The starting design is a 66-residue minibinder that lies against a hemerythrin-like domain-containing protein from leotiomyceta, touching it mainly through the binder's second and third helices.

Target sequence: MSTVDPKPEEATKPVENVKTETEELPPLSDHDFKIYNRAADHMNYFHDNFRRSWNLMWNACANNRRPQSMTLKQFIMEGLQFAEHLTMHHNIEETYIFPVLAKKMPEFRGGRAELLRQHKQIHAGLDLFEEYLKKCRTGEADFDLGILKTKMESWGEVLWTHLDQEVETLGANNMRKYWTKEEVMRLPM

Starting design: EAERLFDEAEREVRRTVDNPAQREYLLRWLELYLERHGDDEDFIHQGMRAFRSIIERLRRRERRRR

Backbone model:
């Protein structure tokens, strides 16, 4: 009496993984990705506020209409607060965060420090933007959305590029090239 | 202890940084820093040194703009 009727299980080949552009290193687990992505997540927490403020003001300029929920005074203060927050954000980065990263990351050193060049370009435009709004607050200049738009256009592309490129530079796949998981957990972010 | 250090930093920022938005941002950054590193005395000291350096750099910049 033979009960052997082997049903051949069709061999399922492993699904071939589509490798990323970084074939030198294996893919990160979800757990390890979150650890290595910590600096990018930190920066995005702050950057999302800048994106919100920019979009609020830019949409007002594009629609030629301030949000109905905001008085002129509130709108001007939103712009001034945005300018001062961005200035402090970059001061913290330049004073503490970027020098720490530069110890291991060439992206933060010398002629390769594109993010620092972008800071300078941003602040050249931001200073004029802030100056205009301060004059509007005191009554020295009349508020006009067309003028505000010109004060944003001169540096908007650099700002948005910077907000994205910084997060990409601090992303998990780049950070793993320079830091161990323990070292990432000890970064000031 | 981190709460005590944050209260001390808030008093210091109020005395040394005139702009309310800059105070708010710096204190938010320090709060998150201490939440993350507040169990490590070396990092607490590093964070507090950075906090003071950030204030001093800001004050130098404001003097130059005047």
């Amino acid at each position: 009496m033979s009960t052997v009727d082997p049903k051949p299980e069709e061999a399922t080949k492993p699904v071939e993984n589509v490798k990323t552009e970084t074939e030198e290193l294996p893919p990160l687990s979800d757990h390890d990705f979150k650890i290595y992505n910590r600096a990018a997540d930190h920066m995005n927490y702050f950057h999302d506020n800048f994106r919100r403020s920019w979009n609020l003001m830019w949409n007002a300029c594009a629609n030629n209409r301030r949000p109905q929920s905001m008085t002129l005074k509130q709108f001007i203060m939103e712009g001034l607060q945005f300018a001062e927050h961005l200035t402090m954000h970059h001061n913290i980065e330049e004073t503490y965060i970027f020098p720490v990263l530069a110890k291991k990351m060439p992206e933060f050193r010398g002629g390769r420090a594109e993010l620092l060049r972008q800071h300078k370009q941003i602040h050249a435009g931001l200073d004029l933007f802030e100056e205009y709004l301060k004059k509007c607050r005191t009554g020295e200049a009349d508020f006009d959305l067309g003028i505000l738009k010109t004060k944003m256009e001169s540096w908007g592309e650099v700002l948005w590029t910077h907000l994205d490129q910084e997060v990409e530079t601090l992303g998990a796949n780049n950070m793993r090239k320079y830091w161990t998981k323990e070292e990432v957990m000890r970064l000031p972010m | 202890e981190a709460e005590r250090l944050f209260d001390e930093a808030e008093r210091e920022v109020r005395r040394t940084v005139d702009n309310p938005a800059q105070r708010e941002y710096l204190l938010r950054w320090l709060e998150l820093y201490l939440e993350r590193h507040g169990d490590d005395e070396d990092f607490i000291h590093q964070g507090m040194r950075a906090f003071r350096s950030i204030i001093e750099r800001l004050r130098r910049r404001e003097r130059r703009r005047r």

On the second helix, binder Tyr25 sits among target Phe46, Phe50, His85, Met88, His89 and Ile92, while binder Leu26, Trp29 and Tyr33 cover the stretch from target Met88 to Tyr96. The third helix runs past target Asn91, Glu94 and Thr95, and the binder's turn between these helices meets target Arg186. All structures here are computed, and so is every verdict on whether a replacement strengthens, weakens or maintains binding. Each variant is built on, and compared with, the best design so far, called the incumbent.

## Variant 1: position 43

F43M is predicted to improve binding. Like the phenylalanine before it, Met43 on the third helix rests against target Arg186. A flexible side chain may fit the arginine better than a rigid ring, though the contacts show no difference. This variant becomes the incumbent.

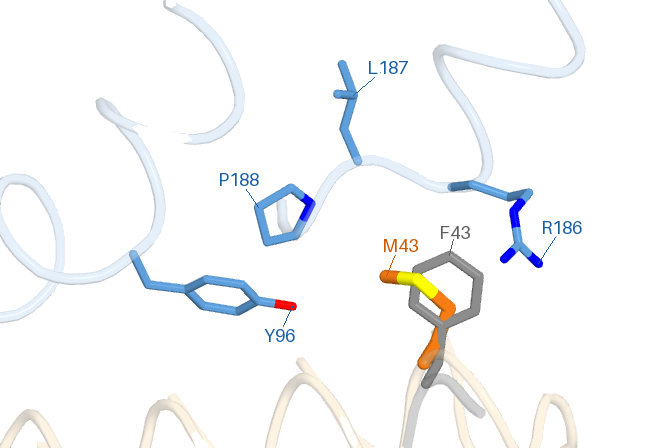
F43M beside target Arg186, Leu187 and Pro188, with the old side chain gray, the new one orange and target residues blue, as in all close-ups. Throughout, dashed lines are the polar contacts of just the one model drawn; only those that persist from model to model count as bonds in the text.

## Variant 2: positions 36, 43 and 46

Together, R36L, M43K and Q46Y are expected to hurt severely, and the model cannot place the binder reliably. In the incumbent, Arg36 hydrogen-bonds to the target's Met189 backbone and Gln46 to target Tyr96. Lysine at 43 could be repelled by target Arg186, but no single replacement can be blamed.

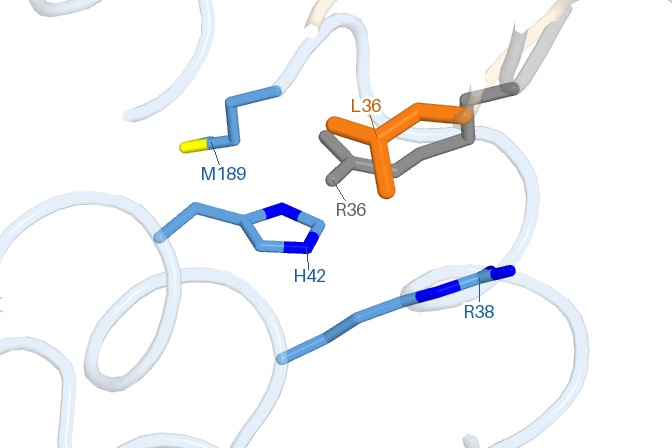
R36L with target Arg38, His42 and Met189.

## Variant 3: position 50

A50L is predicted to be tolerated, without advantage. Leucine touches target Tyr96 as alanine does, while contacts elsewhere are both gained and lost. There seems to be room for a larger side chain but no reward, and Ala50 stays.

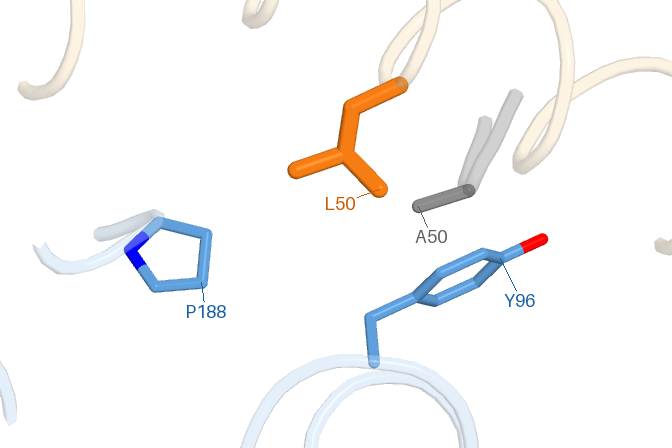
A50L with target Tyr96 and Pro188.

## Variant 4: position 42

D42E leaves predicted binding about level. Binder Asp42 only grazes target Arg186, whereas the longer glutamate forms a salt bridge with it. The pairing may add little because binder Asp40 already engages that arginine. The replacement is not kept.

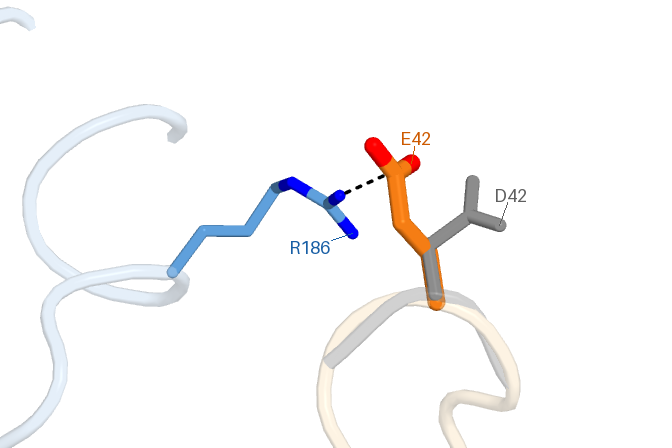
D42E with target Arg186.

## Variant 5: positions 22, 37 and 58

Q22A, H37V and L58Q give a better predicted binder. Ala22 gives up glutamine's hydrogen bond to target Glu84, and Val37 loses histidine's contacts with target Arg186 and Leu187. Gln58, however, settles against target Met88, which leucine hardly reached, and binder Arg61 gains a salt bridge to target Glu84. The third helix may sit more favorably, although the credit cannot be divided. All three replacements enter the incumbent.

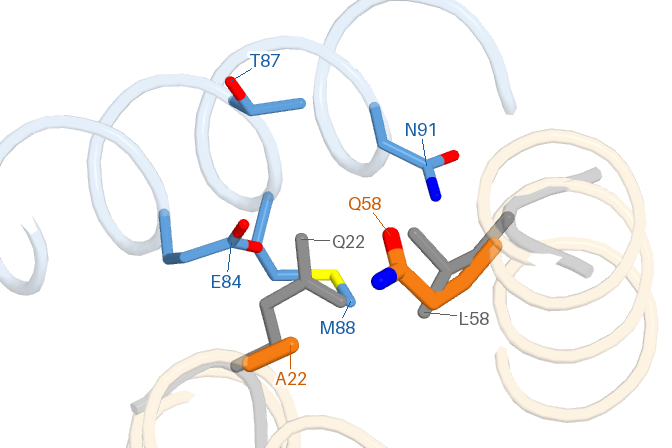
Q22A and L58Q with target Glu84, Thr87, Met88 and Asn91.

## Variant 6: position 32

L32W is expected neither to help nor to hurt. Binder Leu32 lies against target Tyr45 and Phe46; tryptophan keeps the latter and trades the former for target His42 and Met189. The exchange appears even, and leucine remains.

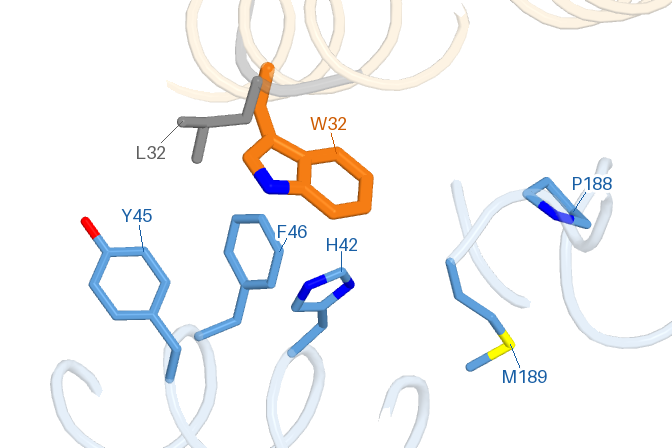
L32W with target His42, Tyr45, Phe46 and Met189.

## Variant 7: positions 32, 36 and 47

With L32K, R36K and G47A, the design is less likely to bind, by the model. Lys32 keeps leucine's aromatic partners but brings a charge to them. Lys36 hydrogen-bonds to the target backbone at Met189 instead of Met185 and Leu187, and Ala47, like glycine, scarcely meets target Tyr96. Binder Tyr33 and Gln46 both lose that tyrosine, which may explain the decline and the variant's rejection.

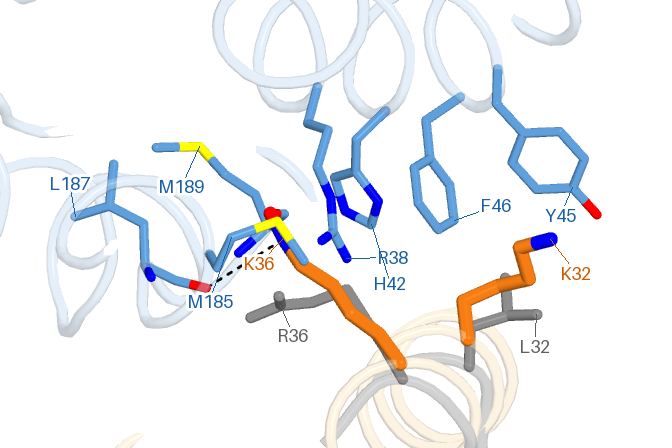
R36K and L32K with target Arg38, Tyr45, Phe46 and Met189.

## Variant 8: position 36

R36E makes little difference to predicted binding. Glutamate turns a close approach of like charges into a salt bridge with target Arg38, but forfeits arginine's packing on target Met189 and its hydrogen bonds to the target backbone. The effects plausibly cancel, and Arg36 is retained.

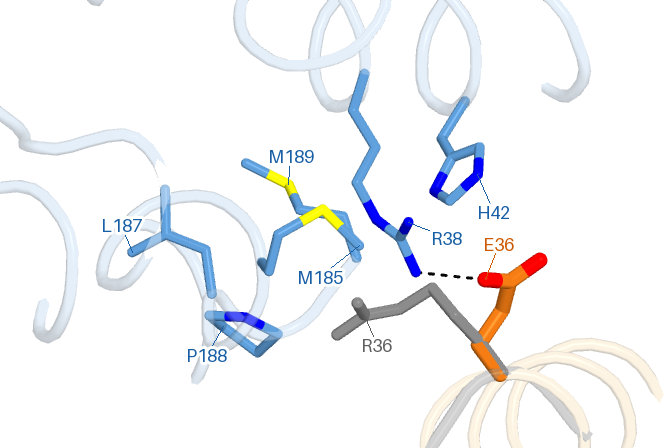
R36E with target Arg38, Met185, Leu187 and Met189.

## Variant 9: position 26

L26I is predicted to impair binding. Binder Leu26 touches both Met88 and Ile92 of the target, whereas isoleucine reaches only Met88, and binder Trp29 and Tyr33 come away from target Tyr96. The isomers are similarly hydrophobic, so shape is the likely cause: branching next to the backbone may unsettle the helix's fit. Leucine stays.

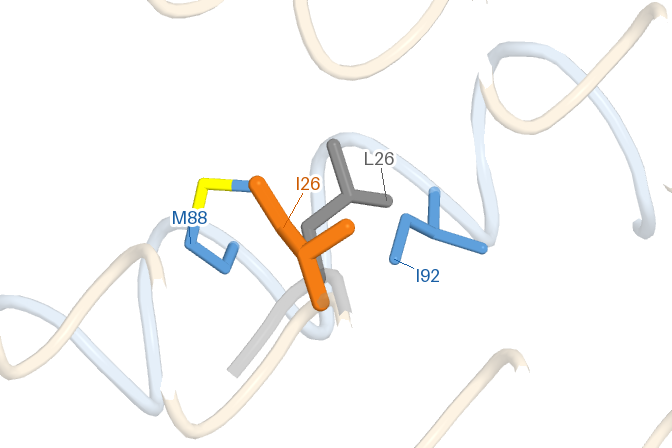
L26I with target Met88 and Ile92.

## Variant 10: positions 33, 46 and 61

Y33F, Q46E and R61K yield a poorer predicted binder. Phe33 keeps its packing but lacks the hydroxyl that bonded to target Tyr96. Lys61 pairs with target Glu84 but no longer with Glu130. A new salt bridge from binder Glu46 to target Lys103 apparently fails to compensate, and the incumbent stands.

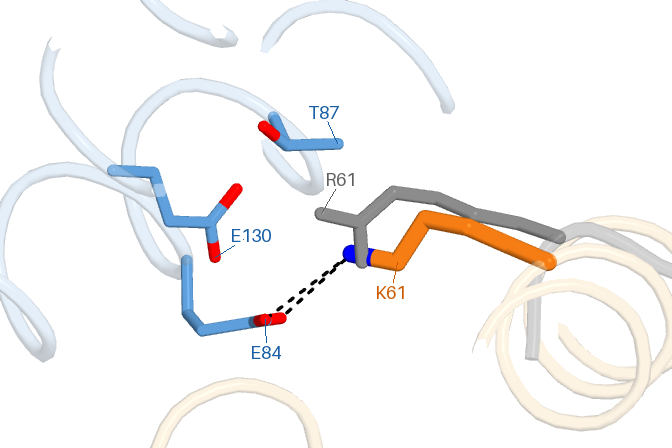
R61K with target Glu84, Thr87 and Glu130.

## Variant 11: position 61

R61N is predicted to be tolerated, though it brings no gain and is not adopted. The short, neutral asparagine loses the salt bridges to target Glu84 and Glu130, while binder Arg65 picks up Glu84, perhaps covering the loss. This suggests that position 61 was not the main problem in the previous variant.

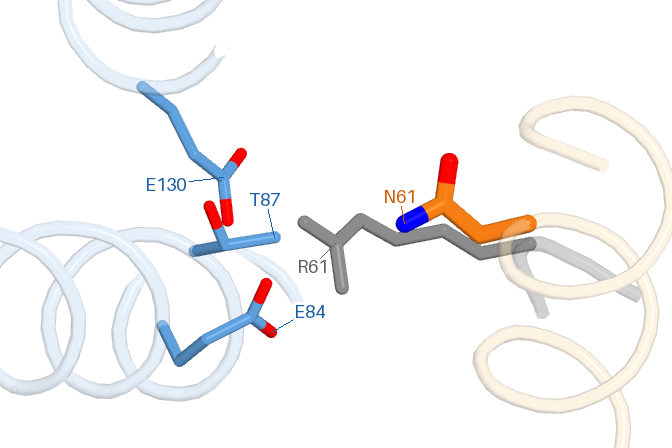
R61N with target Glu84, Thr87 and Glu130.

## Variant 12: positions 24, 36 and 53

The combination of E24W, R36E and S53G is predicted to be highly damaging. Trp24 replaces a hydrogen bond to target His85 with packing, and Gly53 loses serine's faint contact with target Thr95 and may weaken its helix. Binder Leu26 leaves target Ile92, and binder Trp29 and Tyr33 lose contacts with target Tyr96. Since R36E alone was neutral, suspicion falls on the other replacements or their combination. None is kept.

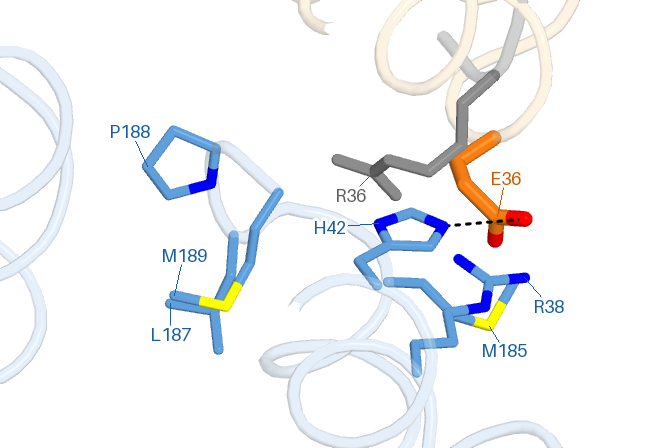
R36E with target Arg38, His42 and Met189.

## Variant 13: positions 43, 47 and 65

M43V, G47T and R65K are expected to hurt. Valine falls almost out of reach of target Arg186, on which methionine rests. Thr47 remains marginal to target Tyr96, and Lys65 preserves the salt bridge to target Glu130. Lost packing at 43 is a plausible cause, as is placing two β-branched residues in a helix. The incumbent is unchanged.

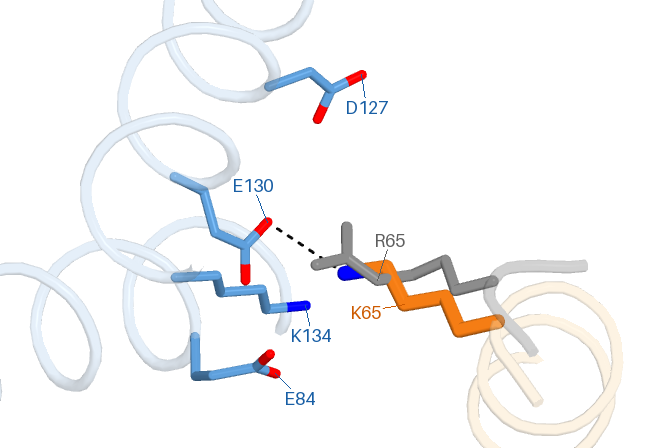
R65K with target Asp127, Glu130 and Lys134.

## Variant 14: positions 33, 36 and 57

By the model, Y33L, R36Y and R57V make the design far less likely to bind. Leu33 loses target Tyr96 altogether, and Val57 gives up the salt bridge to target Glu94. Tyr36 packs broadly against the target's C-terminal loop, but without arginine's hydrogen bonds. That added surface seemingly cannot offset losses on both helices, and the variant is discarded.

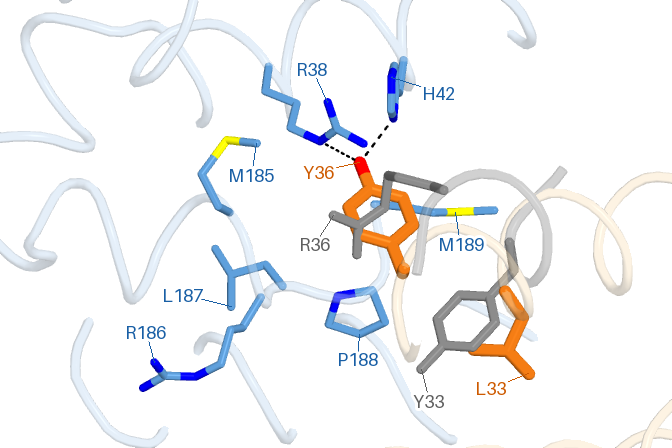
R36Y and Y33L with target Arg38, His42, Pro188 and Met189.

## Variant 15: positions 32, 40 and 58

A much poorer predicted binder results from L32M, D40E and Q58L. Met32 and the restored Leu58 add contacts with target His42 and Asn91, respectively, but Glu40 loses aspartate's salt bridge to target Arg186. Binder Trp29 and Tyr33 also leave target Tyr96. The pattern suggests a shifted pose, for which no one replacement is demonstrably responsible. The incumbent holds.

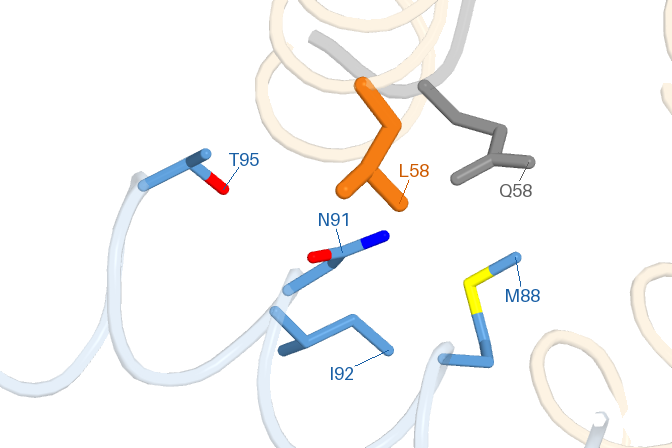
Q58L with target Met88, Asn91, Ile92 and Thr95, the old binder laid onto the new pose.

## Variant 16: position 65

R65K alone is expected to preserve binding, and is not taken up. Lysine keeps the salt bridge to target Glu130 and adds one to Asp127, but remains near the like-charged target Lys134. Either basic residue seems to serve, pointing to positions 43 and 47 as the likelier trouble in variant 13.

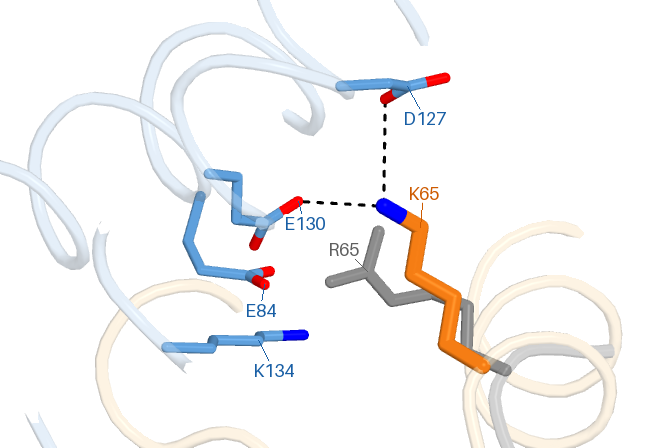
R65K with target Asp127, Glu130 and Lys134.

## Variant 17: positions 19, 22 and 25

N19M, A22G and Y25H are predicted to impair binding greatly. Met19 and Gly22 keep much the same contacts as their predecessors. His25 hydrogen-bonds to target His85 and His89 but loses tyrosine's packing on target Phe50 and Met88, and binder Tyr33 loses its bond to target Tyr96. The smaller, more polar ring probably underfills the site, though glycine may also loosen the helix. All three are dropped.

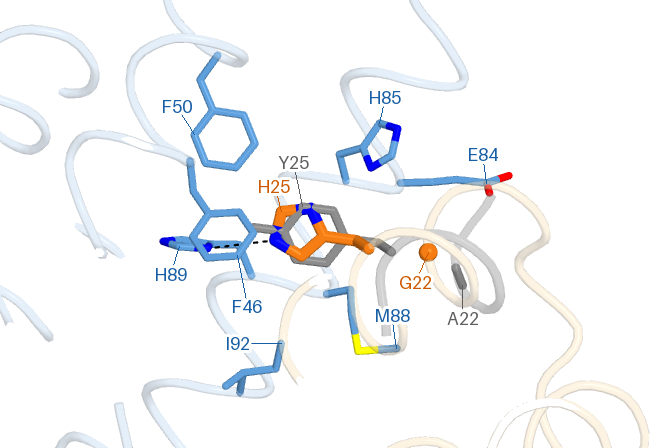
Y25H and A22G with target Phe50, His85, Met88 and His89.

## Variant 18: position 22

A22R is predicted to be very damaging. Where alanine only brushes target Glu84 and Met88, arginine presses on both and forms a salt bridge with Glu84. Yet binder Leu26 loses target Ile92, and binder Tyr33 loses target Tyr96. The long side chain may lever the helix out of place, so alanine stays.

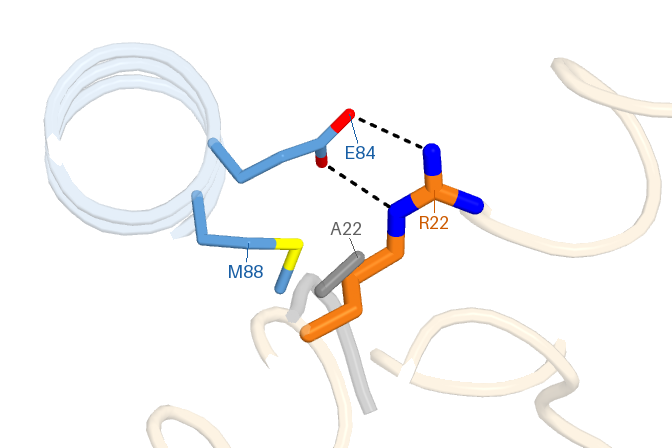
A22R with target Glu84 and Met88.

## The best design and what the predictions favor

The best design is variant 5, carrying F43M, Q22A, H37V and L58Q. It is a far better predicted binder than the starting design, with a confidently modelled interface.

Final design: EAERLFDEAEREVRRTVDNPAAREYLLRWLELYLERVGDDEDMIHQGMRAFRSIIERQRRRERRRR

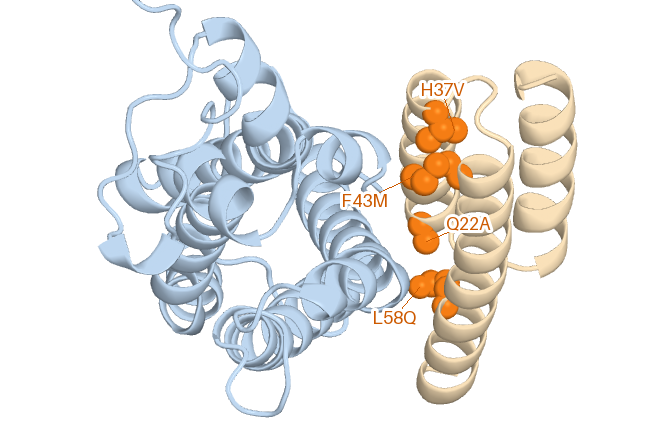
The whole final complex, with the target pale blue, the binder pale orange and side chains that differ from the start as orange spheres.

The predictions favor a closely fitted, largely hydrophobic face on the binder's second helix: tyrosine at 25 among the target's phenylalanines and histidines, leucine at 26 against target Met88 and Ile92, and Trp29 and Tyr33 against target Tyr96. The hydrogen bond from binder Tyr33 to that tyrosine disappears in most of the poorer variants. Around this core, they favor methionine at 43 and aspartate at 40 facing target Arg186, arginine at 57 facing target Glu94, and alanine at 22 together with valine at 37 and glutamine at 58. Of these, only Met43 shows its benefit in isolation.

Binder positions 32, 36, 42, 50, 61 and 65 each accept a single replacement with little predicted effect, and new salt bridges at the edges bring no clear gain. The predictions argue against isoleucine at 26, arginine at 22 and, less certainly, smaller side chains at 25, 33 or 43. Above all, they disfavor local gains that draw the binder's second helix away from target Ile92 and Tyr96.